# A nanobody against a DUF1187 domain-containing protein

Our story starts with a phenylalanine. It sat on a helix of the target, a DUF1187 domain-containing protein, beside a strand whose backbone was open to pairing. The binder was a 126-residue nanobody, numbered here sequentially along its chain.

Target sequence: MGTMKMAKKYQITAEVKKGDQEWASVALNRDSPMTEESLAKSFATVKKGFGNSKIDVQVRNFECVKV

Starting binder: QVQLQESGGGLVQAGGSLRLSCAASERLSSLGAIGWFRQGPGKEREFAAAIEFGDDILYYADSVKGRFTISRDNDKNTVYLQMNSLKPDDTAVYYCAATRKSDDYFDTRPRAMDYWGQGTQVTVSS

Every structure was computed, and the effect of each change was judged from the modelled interface, never measured.

That phenylalanine was the target's Phe43, and the binder's Tyr59 and Tyr105 both leaned on it. Nearby, the binder's Leu58 and Tyr60 made backbone hydrogen bonds to the target's Ala27 and Ser25, while CDR3 reached target loops at Gln21 and Lys47. As we go, substitutions are always in the binder, and the residues they touch belong to the target.

## The strand edge and the helix

The first trial was p.Leu58Val/p.Tyr105Glu. Leu58, in CDR2, paired with Ala27; Tyr105, in CDR3, lay against Ser42 and Phe43 and bonded through its backbone to Lys18. Here's my read: probably a large loss in predicted affinity. No reliable complex emerged. A carboxylate may have suited Phe43 poorly, though valine could share the blame.

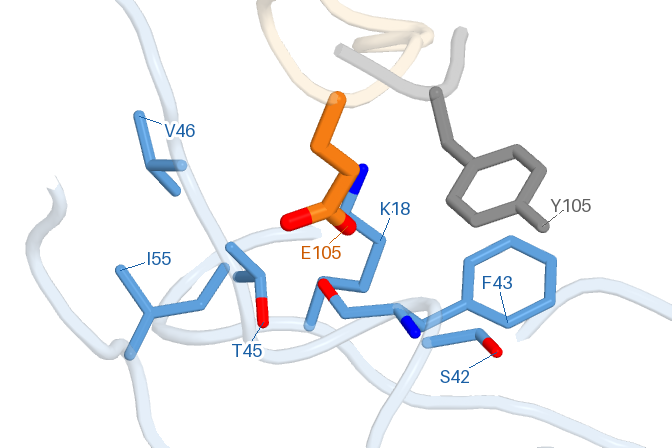
p.Tyr105Glu, overlaid on the earlier pose near Lys18, Ser42 and Phe43, with the old side chain gray, the new one orange and target residues blue. Dashes in these pictures mark polar contacts in a single prediction; the discussion ignores those that don't recur across predictions.

Next came p.Leu58Phe/p.Tyr59Ser/p.Asp104Gly. Beside the strand-pairing Leu58, Tyr59 covered Val26 and Phe43; in CDR3, Asp104 touched Val46 and Lys48 and hydrogen-bonded to the backbone of Lys47 and Lys48. The binder ended up binding worse in the model. Phe58 kept the pairing, but the pose moved, Ser59 only grazed the strand and Gly104 only brushed Ser42. Shrinking those side chains plausibly gave up too much grip.

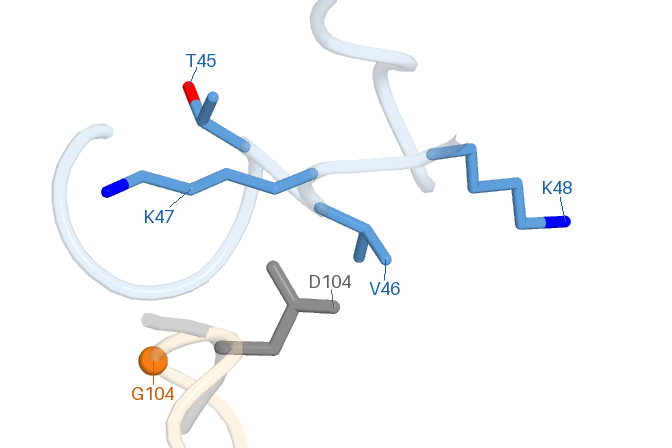
p.Asp104Gly beside Val46, Lys47 and Lys48.

In p.Leu58Ala/p.Tyr105Leu/p.Asp107Asn, positions 58 and 105 changed along with Asp107, a CDR3 residue hydrogen-bonded to Gln21. This variant was predicted to lose a great deal of affinity. Ala58 still paired, but Leu105 lay against Lys18 and Val46 instead of the helix, Asn107 touched Gln21 without the bond, and Asp104 lost its bond to Lys47. CDR3 seemed to have loosened in several places.

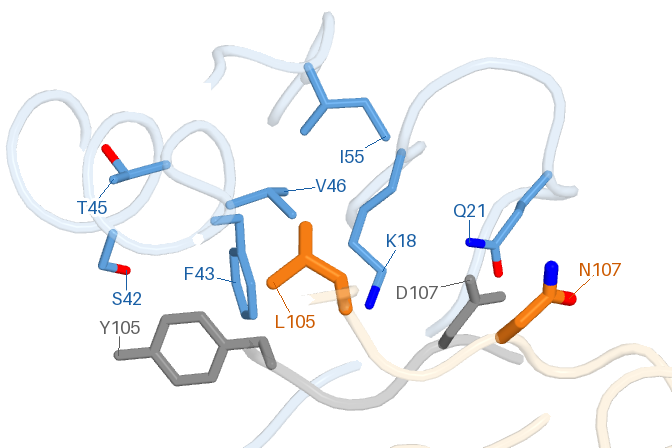
p.Tyr105Leu and p.Asp107Asn near Lys18, Gln21, Phe43 and Val46.

Then p.Tyr59Asn/p.Tyr105Ile/p.Asp107Asn replaced both tyrosines on Phe43 and the aspartate at Gln21. The combination was a major setback for predicted binding. The model could not place the binder with confidence, perhaps because both rings covering Phe43 were gone.

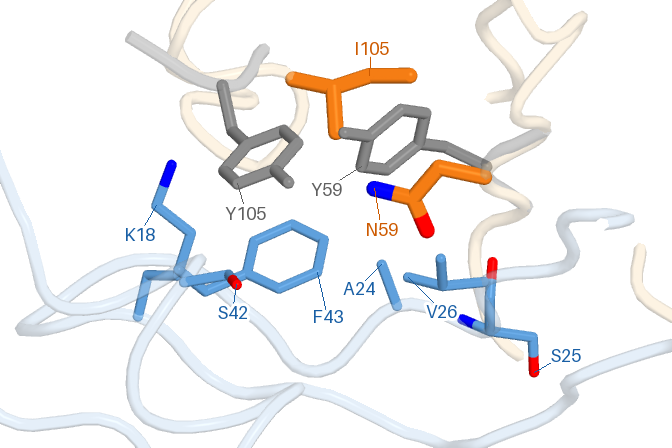
p.Tyr105Ile and p.Tyr59Asn, overlaid on the earlier pose around Val26, Ser42 and Phe43.

## The charged rim

With p.Asp55Glu/p.Asp103Glu, two acids grew longer. Asp55, in CDR2, had no lasting contact, and Asp103, in CDR3, rested against Lys47. My read here is a probable gain in computed affinity, and both substitutions were carried forward. Glu55 just reached Leu28, Glu103 stayed on Lys47, and Tyr105 lost its bond to Lys18. Extra reach may have helped, but these contacts hardly explained the gain.

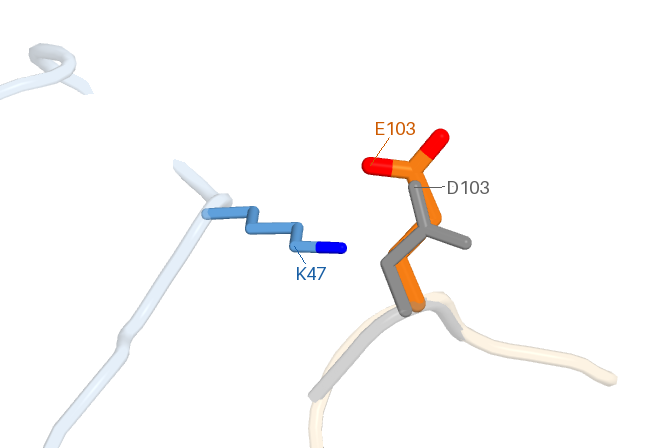
p.Asp103Glu beside Lys47.

On that background, p.Tyr105Arg/p.Ala112Ser replaced the tyrosine on Ser42 and Phe43, and a CDR3 alanine with no steady partner. The binder came out binding better in the prediction and became the best design so far. Arg105 stayed against Phe43, Ser112 found no partner, and Glu55 now formed a salt bridge with Arg30. Arginine's long chain and flat tip can lie along a ring, which might explain why it served where glutamate, leucine and isoleucine had not, although none was tried alone.

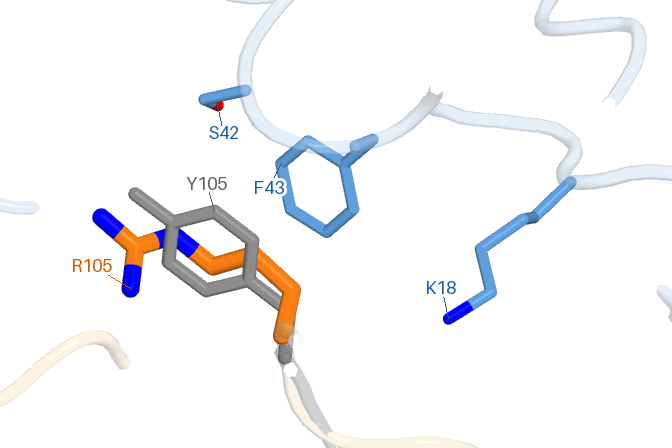
p.Tyr105Arg near Lys18, Ser42 and Phe43.

The trial of p.Glu55Tyr/p.Tyr59Asn/p.Arg109Pro changed that bridging glutamate, the ring on Val26 and Phe43, and a CDR3 arginine touching Gln21. The variant was expected to lose much of its affinity. No dependable pose was found; giving up a charge pair and hydrophobic cover together was a plausible cause.

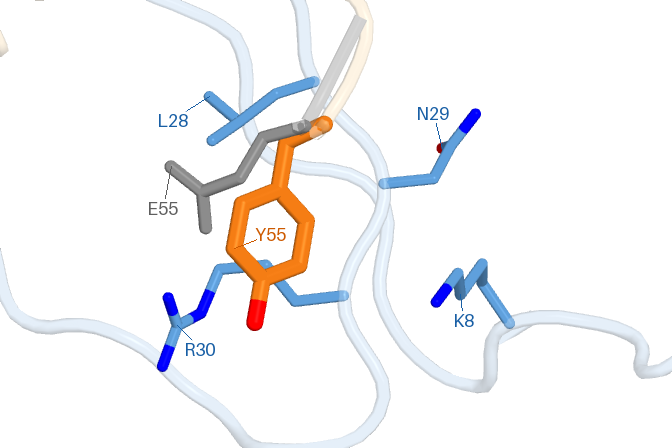
p.Glu55Tyr, overlaid on the earlier pose near Leu28, Asn29 and Arg30.

In p.Leu58Ser/p.Asp104Arg, Leu58 had been pairing with Ala27, while Asp104 had touched Val46 and Lys47 and bonded to the backbone of Lys47 and Lys48. The pair was a setback for modelled binding. Ser58 kept the pairing, but Arg104 only skimmed the target's Thr45 and Ile55, and Glu103 left Lys47. Arginine cannot accept hydrogen bonds as aspartate does, and the lysines may have repelled it.

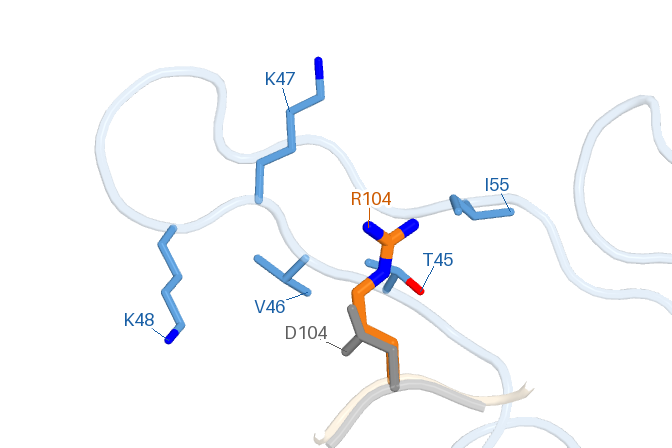
p.Asp104Arg near Thr45, Lys47 and Lys48.

## The hydrophobic patch and its neighbours

Next, p.Tyr59Asp/p.Asp104Ile exchanged the ring on Val26 and Phe43 and the acid gripping the Lys47 loop. I read this as a probable steep drop in predicted affinity. The complex had no trustworthy arrangement. Aspartate would bring charge to an oily surface, and isoleucine could not make the old side-chain bonds.

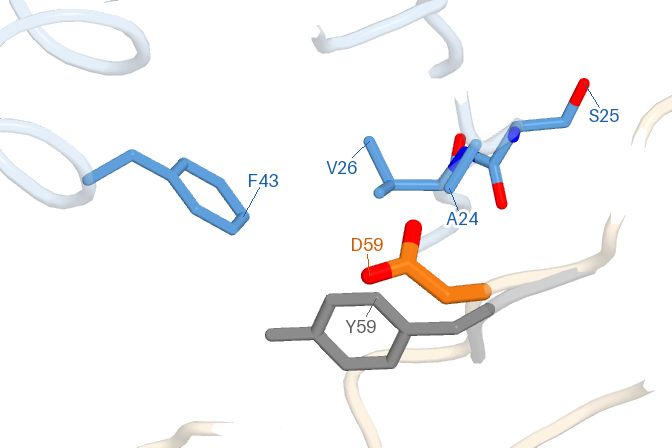
p.Tyr59Asp, overlaid on the earlier pose near Val26 and Phe43.

For p.Leu58Ile/p.Phe106Trp, the old residues were the leucine paired with Ala27 and a CDR3 phenylalanine lightly touching Lys18. The binder ended up a weaker partner in the model. Ile58 kept the pairing and Trp106 gained a backbone bond to Lys18, while Asp107 lay against Lys18 and Gln21 but lost its bond to the latter. That trade did not clearly explain the loss.

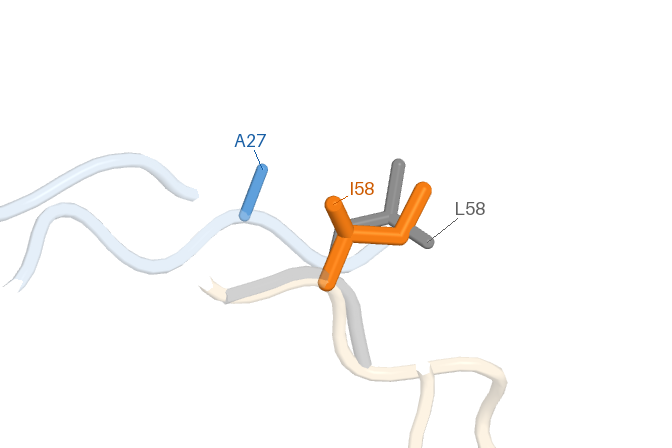
p.Leu58Ile beside Ala27.

Then came p.Ile57Tyr/p.Asp107Gln. Ile57, in CDR2, sat against Leu28, and Asp107 bonded to Gln21. The variant was predicted to keep roughly the affinity of the best design so far, and was not adopted. Tyr57 reached both Leu28 and Phe43, whereas Gln107 only grazed Lys18 and Gln21. The changes may have cancelled, or both mattered little.

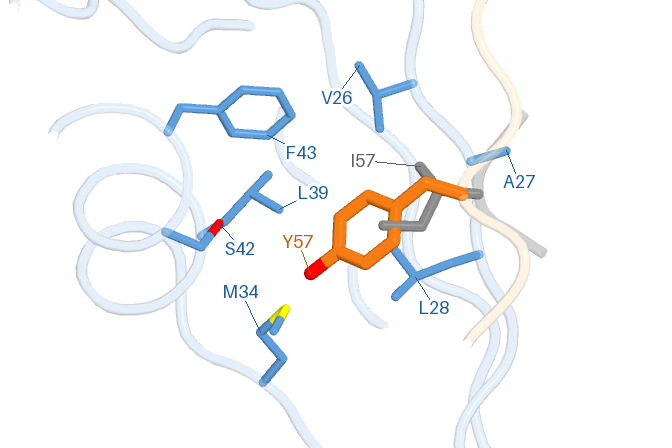
p.Ile57Tyr near Leu28 and Phe43.

A related trial, p.Ile57Tyr/p.Leu58Tyr/p.Asp107Thr, changed the residues contacting Leu28, Ala27 and Gln21. It was a neutral change for computed binding and was also left behind. Tyr57 spread over Val26, Leu28 and Phe43, Tyr58 both paired with and leaned on Ala27, and Thr107 made only glancing contact. More contact evidently did not guarantee a gain.

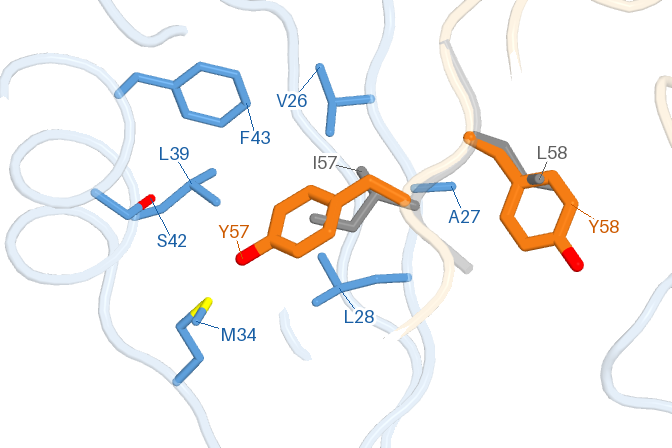
p.Ile57Tyr and p.Leu58Tyr near Val26, Ala27, Leu28 and Phe43.

## CDR3 between helix and loops

With p.Glu103Gly/p.Asp104Phe/p.Asp107Pro, three acids went at once. Glu103 had formed a salt bridge with Lys47, Asp104 had gripped that loop's backbone, and Asp107 had bonded to Gln21. Here's my read: probably a gain in predicted affinity, and all three were carried forward. Gly103 only brushed Val46 and Pro107 had no steady partner, but Phe104 settled against Leu28, Ser42 and Phe43. The binder's Phe106 gained Val16, Lys18 and Gln21, while Arg105 left Phe43. Glycine and proline may have reshaped the loop so that both rings could bury surface, but no substitution can take sole credit.

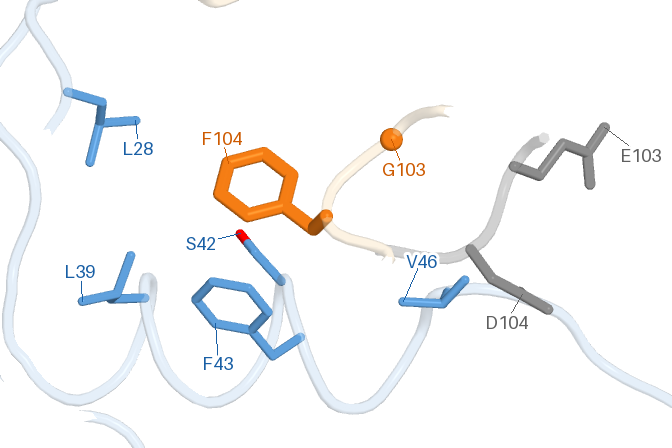
p.Asp104Phe and p.Glu103Gly near Leu28, Ser42, Phe43 and Val46, with the old binder overlaid on the new pose.

From there, p.Leu58Lys/p.Gly103Ile/p.Phe104Tyr altered the strand-pairing leucine, the glycine near Val46, and the ring on Leu28 and the helix. The binder ended up binding worse, as modelled. Lys58 still paired and Ile103 met Lys47, but Tyr104 left the patch and merely grazed Lys18. Its hydroxyl may have been awkward to bury, or the loop may have needed glycine's flexibility.

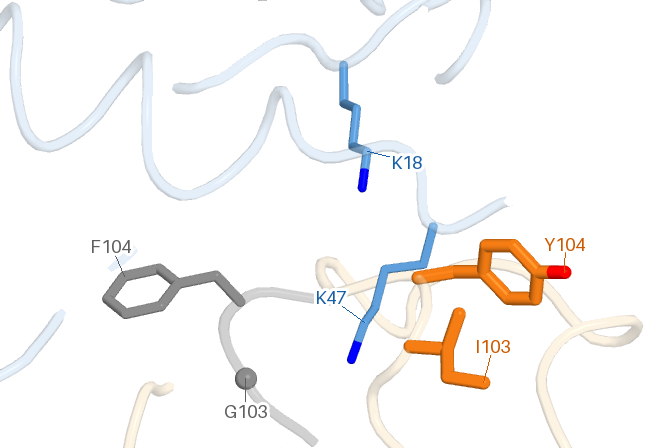
p.Phe104Tyr and p.Gly103Ile near Lys18 and Lys47, with the old binder overlaid on the new pose.

In p.Tyr59Asn/p.Arg109Gln, Tyr59 had covered Val26 and Phe43, and Arg109 had touched and hydrogen-bonded to Gln21. This variant was predicted to lose affinity heavily. The binder shifted, Asn59 bonded to the Ser25 backbone, Gln109 had no lasting contact, and Phe104 came off the patch. Tyr59 had plausibly been bracing the whole arrangement.

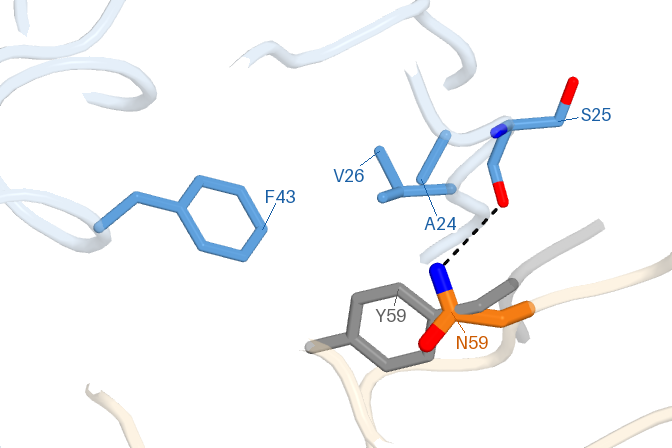
p.Tyr59Asn near Ser25, Val26 and Phe43.

The substitutions p.Phe104Trp/p.Arg109Ser replaced the ring on Leu28, Ser42 and Phe43, and again the arginine at Gln21. They made no real difference to predicted binding and were not kept. Trp104 held those contacts and extended to Met34 and Leu39, while Ser109 scarcely reached Gln21. The patch apparently had room for a larger ring. Losing Arg109 was tolerable here, which pointed to Tyr59 as the likelier culprit in the preceding trial.

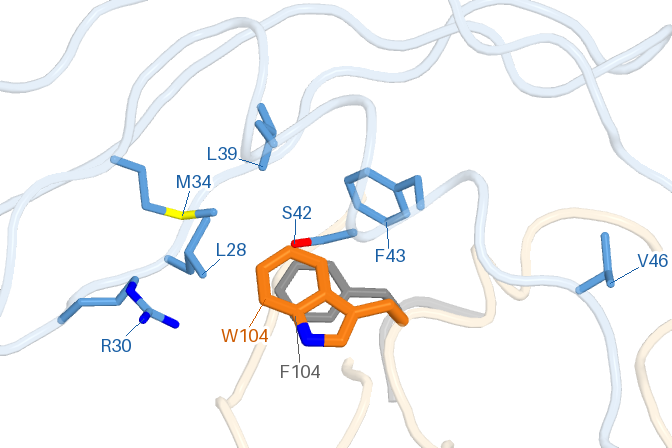
p.Phe104Trp among Leu28, Met34, Leu39, Ser42 and Phe43.

## What this target wants

The best design overall carried p.Asp55Glu/p.Asp103Gly/p.Asp104Phe/p.Tyr105Arg/p.Asp107Pro/p.Ala112Ser. It was predicted to bind far better than the starting nanobody, with a confidently modelled interface.

Final binder: QVQLQESGGGLVQAGGSLRLSCAASERLSSLGAIGWFRQGPGKEREFAAAIEFGEDILYYADSVKGRFTISRDNDKNTVYLQMNSLKPDDTAVYYCAATRKSGFRFPTRPRSMDYWGQGTQVTVSS

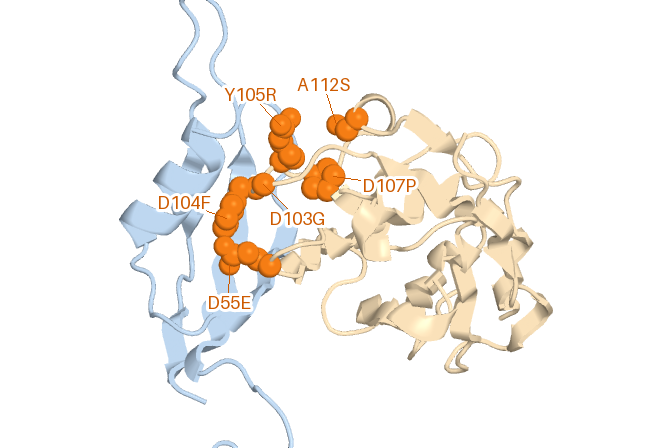
The whole final complex, with the target pale blue, the binder pale orange and side chains that differ from the start as orange spheres.

Above all, the predictions favored aromatic cover around the target's Phe43. The binder's Tyr59 spanned it and Val26, and Phe104 spanned it and Leu28, with tryptophan a possible alternative in the reshaped loop. The binder's Phe106 added a ring against Val16, Lys18, Gln21, Ala24 and Phe43.

They also favored keeping the backbone pairing at binder positions 58 and 60. That bond at 58 survived many side chains, though no variant replacing leucine improved the design. Around the edge, the binder's Glu55 and Lys65 met the opposite charges of the target's Arg30 and Glu15, Arg105 rested on Val46, and Thr108 and Arg109 bonded to Gln21.

As for what to avoid, with the caution that substitutions always came in groups, the predictions disfavored small polar or acidic residues at binder position 59, glutamate or branched aliphatic residues at 105, arginine at 104, and exchanging the Gly103–Phe104 pair for isoleucine and tyrosine.